Q: What surface of the target does this nanobody cover?

A: A mostly helical patch on the stage 0 sporulation protein A homolog from Pseudobutyrivibrio, where leucines and a methionine lie among charged residues. All structures and effects on binding described here are computed predictions rather than measurements.

Q: The target sequence is: MKVLIVDDEIFALKTLERLLSQEDGVEILQAGDCYDAYMLYEEMHPDIVITDILMKGGIGGEWLIEKLLSLDSKAKIIVCSGRPKADLLKYKLMGAKHCIQKPVKYQELWDCIDDLI

The starting nanobody is: QLQLVESGGGLVQPGGSLRLSCEASGFTFSSFNVGWYRQAPGKQRELVAFISTDGSTEYADSVKGRFTISRDNAKNTVYLQMNSLRPEDTAIYYCATPAFLLGVPPPGPFYWGKGTPVTVSS

The two are predicted to dock like this:
């Protein structure tokens, strides 16, 4: 299973990598911004994308959700965001499958992943 | 042409009910997630409910148990049944759908209807 993780903060990427690596059979792809994430998705065809919303440069996870679903209507996207839970419904309306409020916990992350596989 | 048309708004007393409709023209609603937003005077638009392509529904906490979203694919229409209405539900109600799936380049992530006003007042 290939999982693309997207966050502009290295510590956030390392946290997700650690949580994902607790299970066997996960190939982890990493991107530090939305443009790199889009290119990796197109090239590598990951099974799941886990993305933050607020990223440097003003191009954030909302743009990525739009671009990925335009490229692949079956894209499986999990949002991990520090935004209030009330704001997370918007991303599900946009087409994200799950939204997780940071900090990301092992059980919550893997419950979302298991629902998609 | 692509259109979303909301209807069913009006003036209602507290505790009353209204059913809003959002009918799509120029595309098939069944392939899209559809949401209802509302905007009260001087406030930002807020999402109150949506229905996914698989039929699952989600609600803002402020409307849970009072509002029900549903879909009639044969009529290309999404409904919002609003019960136990309160003065704080007074707003213009808009339906919305992800714009990027329509191939239309609007200024944001959603394509919007023109809105239908709802007033809850004694």
């Amino acid at each position: 299973m290939k999982v693309l993780i997207v966050d502009d903060e290295i510590f956030a990427l390392k946290t997700l990598e650690r949580l994902l690596s607790q299970e066997d059979g996960v190939e982890i792809l990493q991107a530090g911004d939305c443009y790199d994430a889009y290119m990796l998705y197109e090239e590598m065809h990951p099974d799941i994308v886990i993305t933050d919303i607020l990223m440097k440069g003003g191009i954030g996870g909302e743009w990525l959700i739009e671009k990925l679903l335009s490229l692949d209507s079956k894209a499986k996207i999990i949002v991990c965001s520090g935004r209030p839970k009330a704001d997370l419904l918007k991303y599900k309306l946009m087409g994200a499958k799950h939204c997780i409020q940071k900090p990301v916990k092992y059980q919550e992350l893997w419950d979302c992943i298991d629902d998609l596989i | 042409q692509l259109q979303l048309v909301e209807s069913g708004g009006g003036l209602v007393q507290p505790g009353g009910s209204l059913r809003l409709s959002c009918e799509a023209s120029g595309f098939t609603f069944s392939s899209f997630n559809v949401g209802w937003y509302r905007q009260a005077p001087g406030k930002q638009r807020e999402l109150v409910a949506f229905i996914s392509t698989d039929g699952s529904t989600e609600y803002a906490d402020s409307v849970k148990g009072r509002f029900t979203i549903s879909r009639d694919n044969a009529k290309n229409t999404v409904y919002l049944q609003m019960n136990s209405l309160r003065p704080e539900d007074t707003a213009i109600y808009y339906c919305a759908t992800p714009a990027f799936l329509l191939g239309v380049p609007p200024p944001g992530p959603f394509y919007w209807g023109k809105g239908t006003p709802v007033t809850v007042s004694s």

How do they meet?

A: With each chain numbered sequentially, not by an antibody scheme, binder Y37, L47 and F50 gather around target L93, the latter two also reaching L89. Binder N33 hydrogen-bonds to the target backbone, and binder E58 forms a salt bridge with target K92. From CDR3, P98, F100, P109 and F110 surround target M94. Each variant is compared with the parent sequence, meaning the best design so far.

Q: What does P106S in CDR3 do?

A: It ranks better and becomes the parent sequence. Neither proline nor serine keeps a steady contact with the target here, so the contacts don't explain the gain.

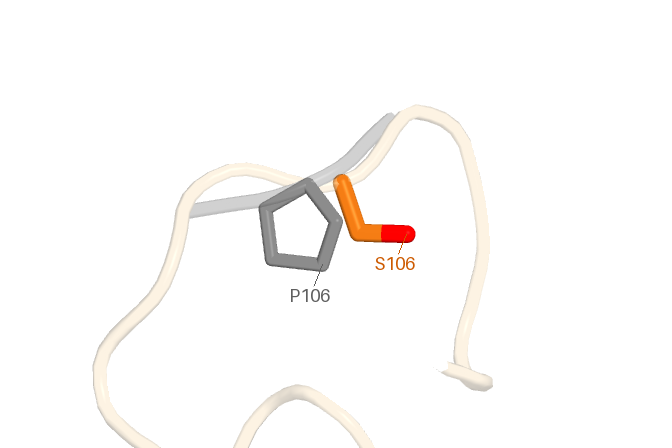
P106S, with the old side chain gray and the new one orange; target residues, blue in close-ups, are too distant to appear here. Each close-up shows one of several predicted models, with close polar atoms joined by dashes; some don't hold up in repeat predictions, and the text doesn't count them.

Q: And P109I, further along that loop?

A: This variant ranks worse, so P109 stays. The proline rests against target M94, whereas isoleucine only grazes target E66. New contacts appear from binder P98 to target L93, P107 to target W63 and the G108 backbone to target E66, but they apparently don't compensate.

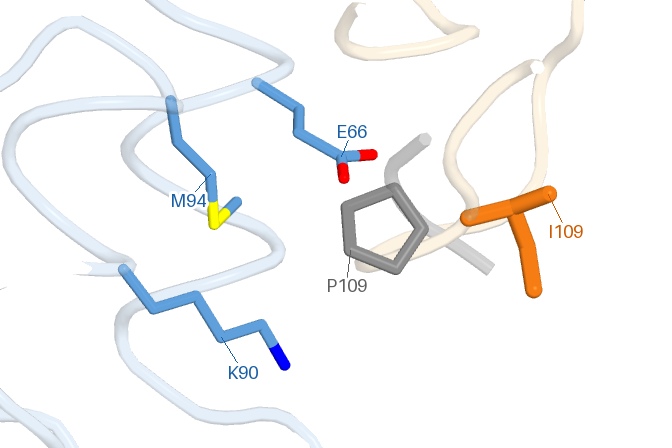
P109I beside target E66, K90 and M94.

Q: How does P98V, near the start of CDR3, fare?

A: It comes out far behind in the prediction. P98 lies against target M94, and with valine the nanobody cannot be placed reliably. Both are small and nonpolar, so proline's ring shape or backbone restraint may be what matters.

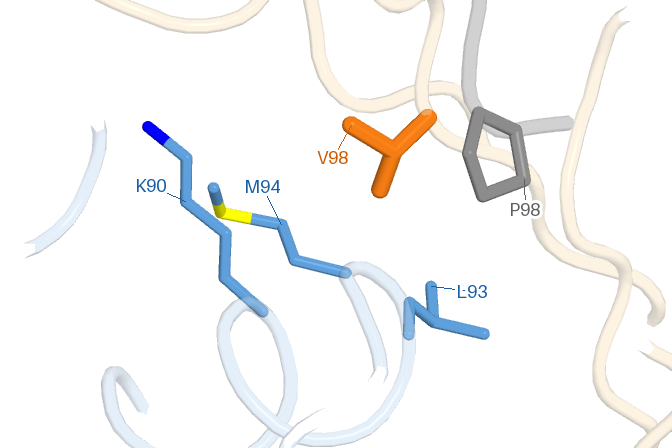
P98V with target K90, L93 and M94.

Q: What about adding a hydroxyl in CDR3 with F110Y?

A: The calculation strongly disfavors it. In the parent sequence, F110 sits against target L93 and M94, while the variant has no dependable binding arrangement. Plausibly this greasy spot offers a hydroxyl neither room nor a partner.

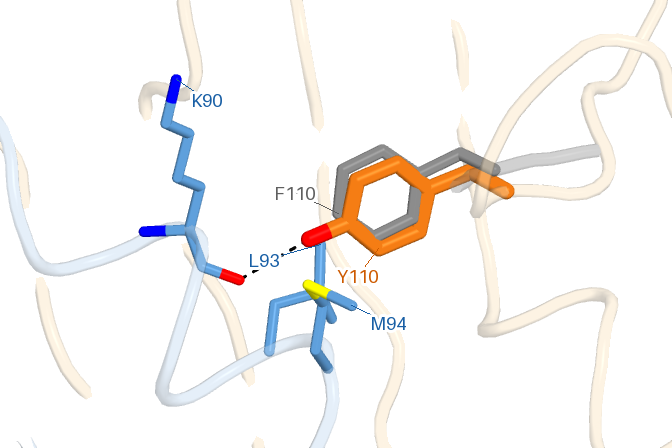
F110Y near target K90, L93 and M94.

Q: Suppose F32N in CDR1 comes together with Y59F in CDR2?

A: The pair ranks better, and both swaps are carried forward. Binder position 32 has no lasting target contact with either side chain, and position 59 just brushes target L89 before and after. The contacts offer no explanation, and neither swap can be credited alone.

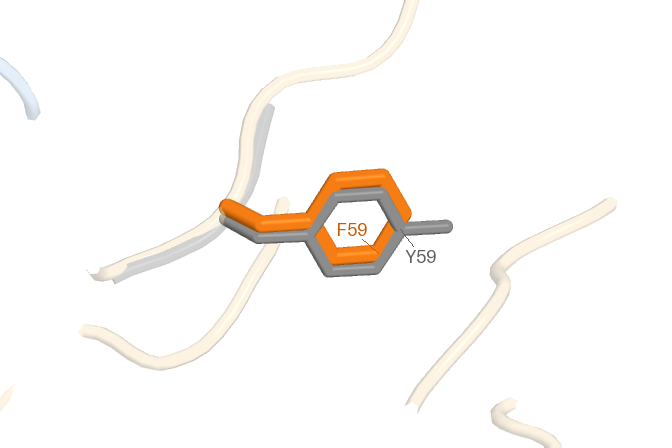
Y59F, with no target residue near enough to draw.

Q: What happens with F50L in CDR2?

A: It comes out ahead in the prediction and joins the parent sequence. Leucine meets target L89, K92 and L93, just as phenylalanine does. Since the partners are unchanged, the smaller, branched side chain may simply fit better against the two leucines and the lysine's hydrocarbon stem.

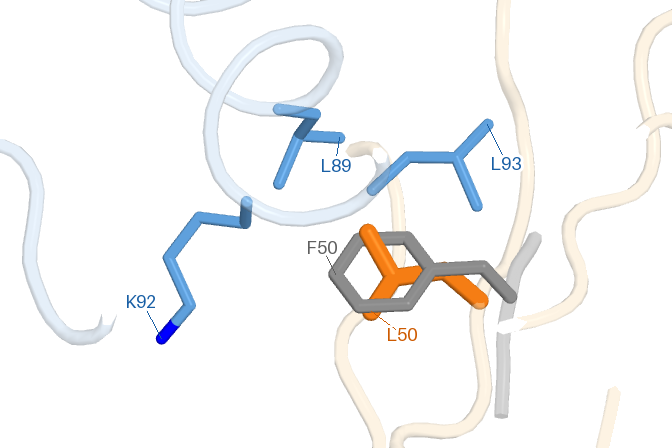
F50L alongside target L89, K92 and L93.

Q: Does F100Y in CDR3 change anything?

A: It ranks about level, so F100 is kept. In the current parent sequence, phenylalanine contacts target E66 and L69. Tyrosine retains both, reaches target M94 and hydrogen-bonds to its backbone. That bond may only repay the cost of taking the hydroxyl out of water.

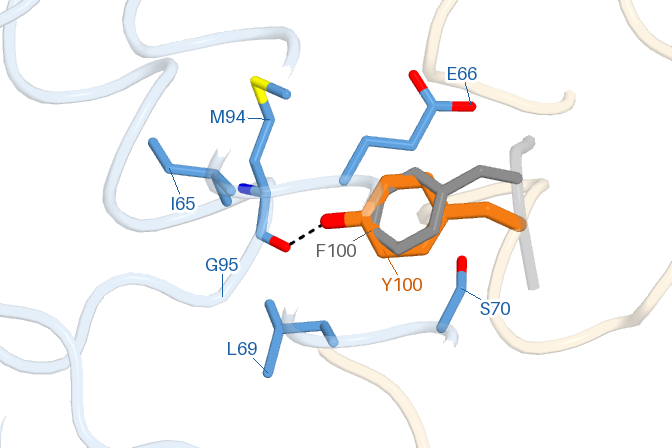
F100Y among target residues including E66, L69 and M94.

Q: And putting a charge into CDR2 with L50D?

A: That ranks far worse. Leucine covers target L89, K92 and L93, but aspartate leaves the complex without a trustworthy placement. Despite the nearby lysine, burying a carboxylate against two leucines is probably costly.

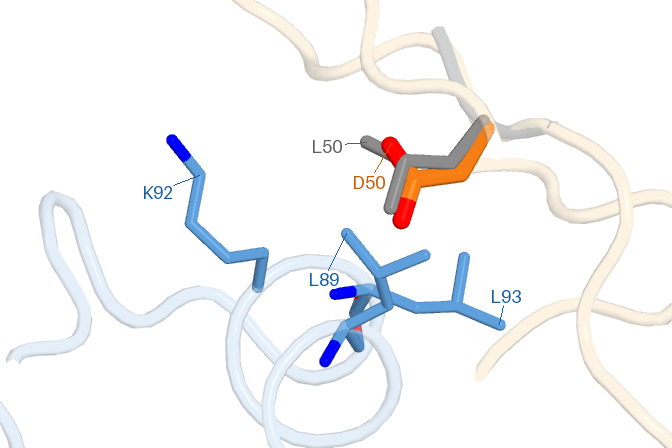
L50D, with the variant laid onto the parent sequence's pose, beside target L89, K92 and L93.

Q: How about L50G combined with F100E?

A: Together they fall far behind in the prediction. Glycine gives up leucine's contacts with target L89, K92 and L93. Binder E100 loses target L69 and gains a hydrogen bond to target S70, but sits against the like-charged target E66. Lost nonpolar contact and repulsion could both contribute, and this variant doesn't separate them.

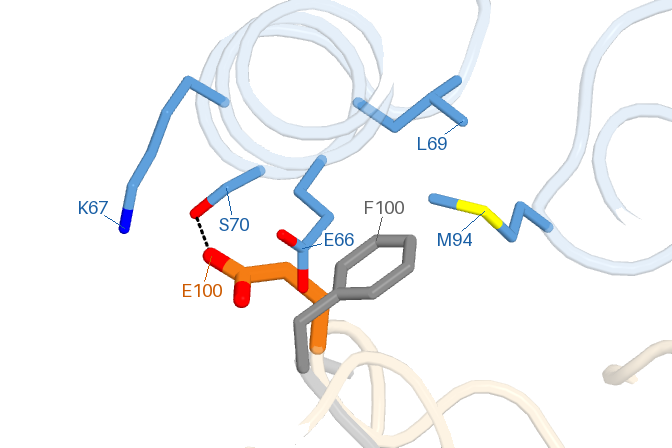
F100E with target residues including E66, L69 and S70.

Q: What does the CDR3 swap P98L give?

A: A variant heavily disfavored by the calculation. Where proline supplies a contact with target M94, leucine yields no convincing complex. As with valine, being hydrophobic seems insufficient to replace this proline.

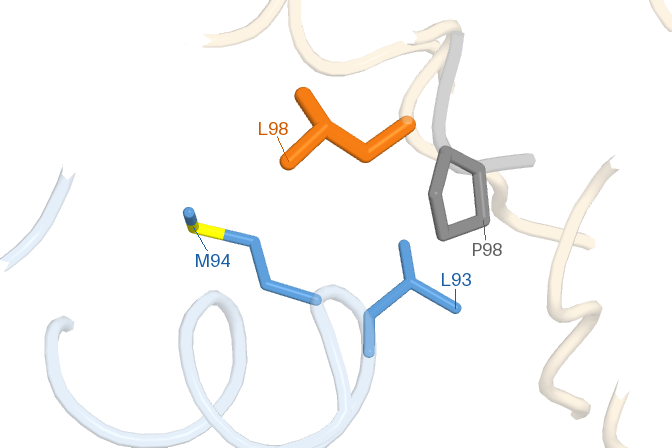
P98L next to target L93 and M94.

Q: N33Q lengthens a CDR1 side chain by one carbon. What follows?

A: It ranks worse. Asparagine hydrogen-bonds to the backbone of target K92 and L93 and also leans on L93. Glutamine still touches L93 but loses the bonds, suggesting that the amide has to sit at asparagine's reach.

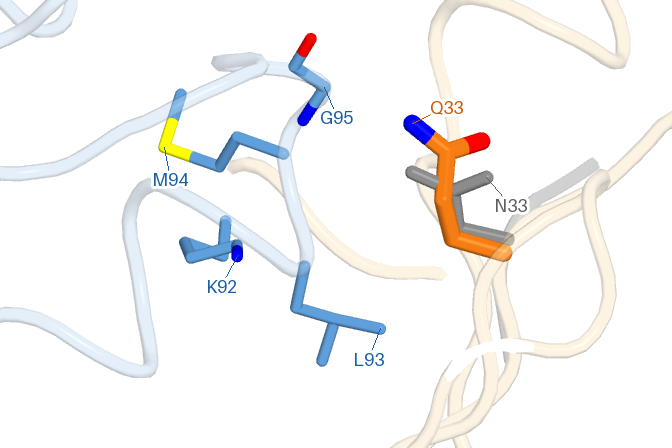
N33Q beside target K92, L93, M94 and G95.

Q: And G35W, also in CDR1?

A: The prediction puts it far behind. Glycine only skims target L93, and with tryptophan no reliable docking emerges. The likely reason is that having no side chain here leaves space for the target's leucine, space an indole ring would fill.

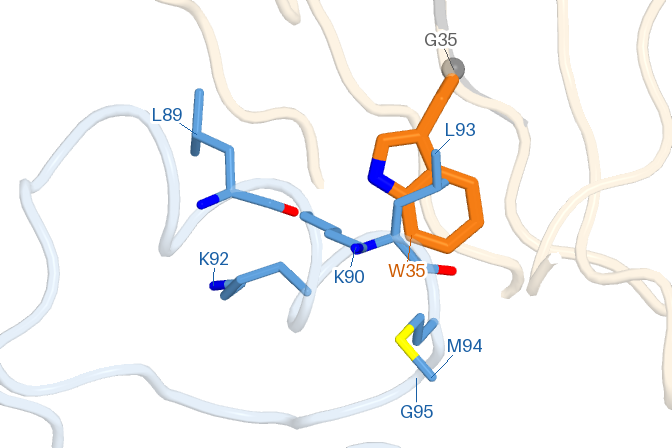
G35W, with the variant superimposed on the parent sequence's pose, among target residues including L89, L93 and M94.

Q: What about a shorter polar side chain, with N33S?

A: This swap is disfavored by the calculation. Serine keeps the contact with target L93, but not asparagine's hydrogen bonds to the K92 and L93 backbone. With both a longer and a shorter residue losing them, geometry appears to count for more than polarity alone.

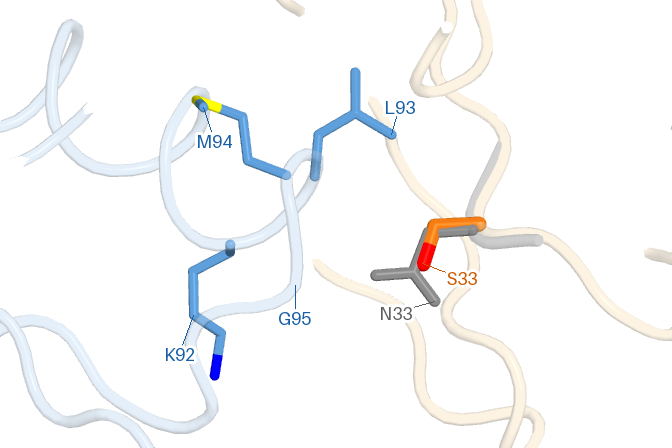
N33S with target K92, L93, M94 and G95.

Q: Where does F100V land?

A: Roughly even with the parent sequence, which stays as it is. Valine keeps target L69 and trades target E66 for S70. Elsewhere, binder L101 picks up target S73, while binder E58 stops nestling against target K92. An aromatic ring seems optional at position 100.

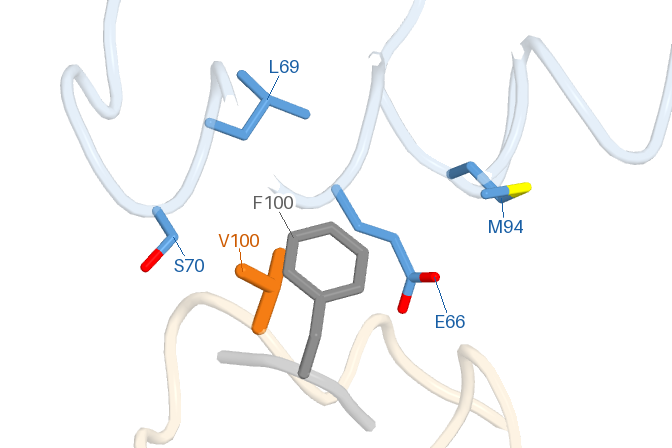
F100V near target E66, L69, S70 and M94.

Q: What if N32F and L50F restore two starting phenylalanines?

A: The variant ranks worse, so N32 and L50 remain. Binder position 32 has no stable target contact either way, and position 50 keeps target L89, K92 and L93. The result agrees with the earlier gain from F50L alone, but leaves the share of position 32 unknown.

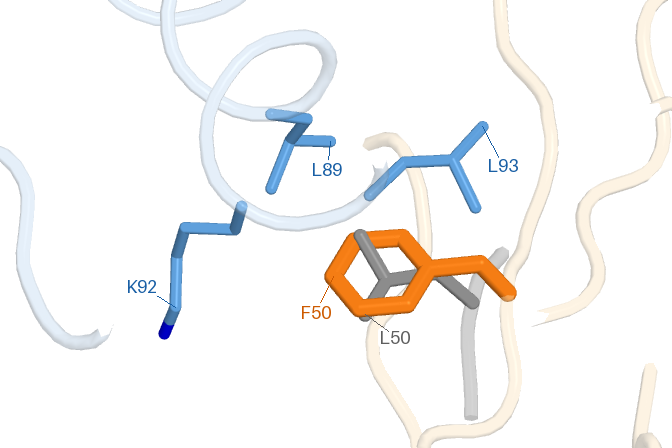
L50F beside target L89, K92 and L93.

Q: How does F110D do?

A: It ranks much worse. Phenylalanine lies against target K90, L93 and M94, while aspartate holds on to nothing. The losses spread: binder N33 drops its hydrogen bond to target L93, F100 leaves target E66, and P109 leaves target M94. This suggests that the ring helps seat the wider interface.

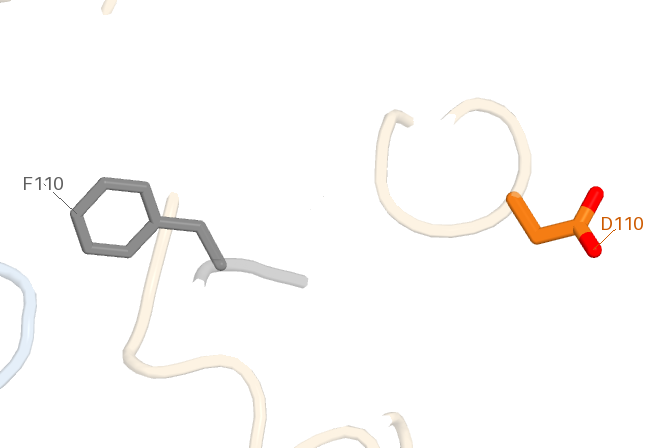
F110D, with the old binder laid onto the new pose and no target residue close enough to show.

Q: Valine is much smaller than tryptophan. What does G35V do?

A: It is strongly disfavored by the calculation too. Glycine's glancing contact with target L93 gives way to a complex whose arrangement is uncertain. Even a modest branched side chain seems to crowd this spot.

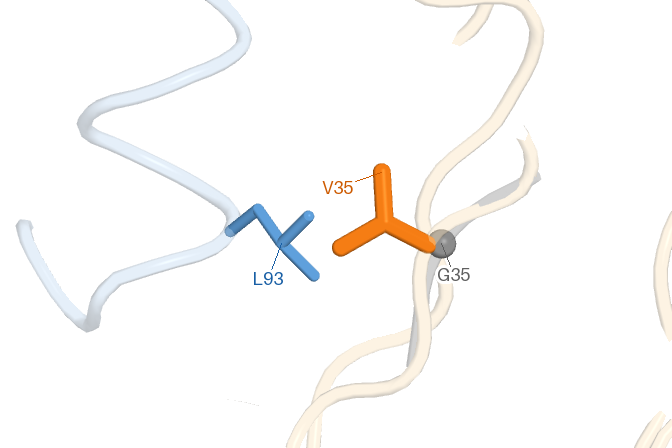
G35V, with the variant placed on the parent sequence's pose, next to target L93.

Q: And F110L, which stays nonpolar?

A: It comes out behind in the prediction. Of phenylalanine's target partners, K90, L93 and M94, leucine retains only L93. The setback is milder than with tyrosine or aspartate, consistent with a site that prefers a wholly nonpolar side chain as broad as a phenyl ring.

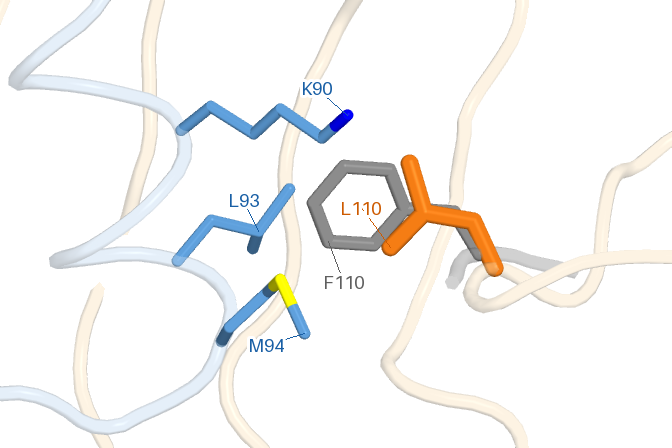
F110L alongside target K90, L93 and M94.

Q: What comes of an aromatic ring in place of proline, P98Y?

A: That variant ranks far worse. Tyrosine keeps proline's contact with target M94 and adds target E66, but binder L47 loses target L93 and binder L50 loses target L89. The bulky ring may shift the nanobody off those leucines, again pointing to a need for proline's compact shape.

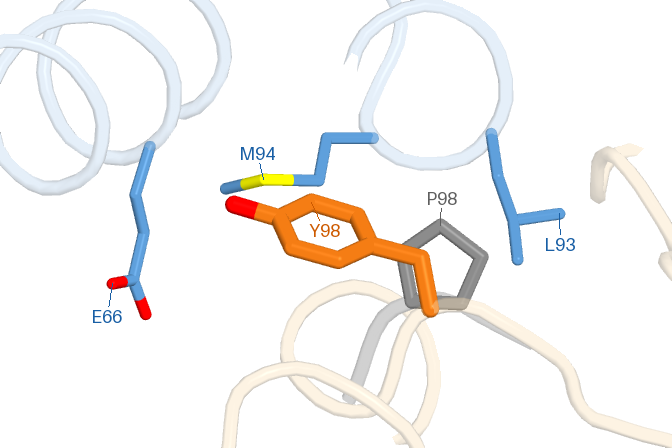
P98Y with target E66, L93 and M94.

Q: Which design stands highest overall?

A: The one carrying F32N, F50L, Y59F and P106S. It ranks far better than the starting nanobody, and its interface is predicted with confidence. Its sequence is: QLQLVESGGGLVQPGGSLRLSCEASGFTFSSNNVGWYRQAPGKQRELVALISTDGSTEFADSVKGRFTISRDNAKNTVYLQMNSLRPEDTAIYYCATPAFLLGVPSPGPFYWGKGTPVTVSS

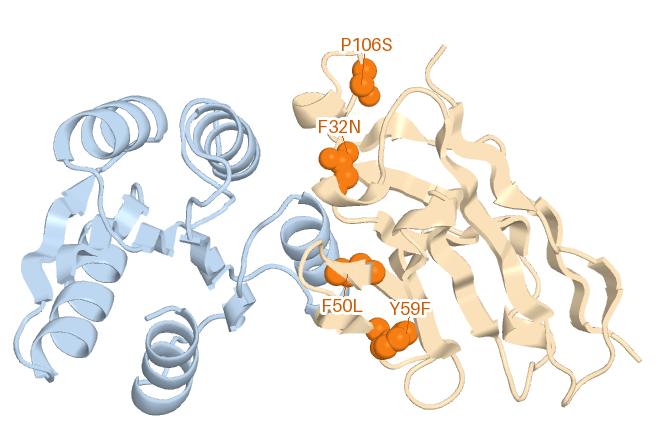
The whole final complex, with the target pale blue, the binder pale orange and the side chains that differ from the start as orange spheres.

Q: So what does this target want from a binder?

A: The predictions favor a close nonpolar fit around target L89, L93 and M94. On the binder, that means leucine ahead of phenylalanine at 50, phenylalanine at 110, prolines at 98 and 109, and glycine at 35, apparently to leave room. Asparagine at 33 is preferred, probably for its hydrogen bonds to the target backbone. Binder L47 and the salt bridge from E58 to target K92 also belong to the modelled interface, though no swap tests them.

Binder position 100 is more tolerant, with phenylalanine, tyrosine and valine ranking alike. P106S and the pairing of F32N with Y59F are favored for reasons the contacts don't reveal. The predictions argue against aspartate at 50 or 110, a hydroxyl on the ring at 110, bulk at 35 and replacing P98. Glutamate at 100, beside target E66, is suspect, though it appears only together with another swap.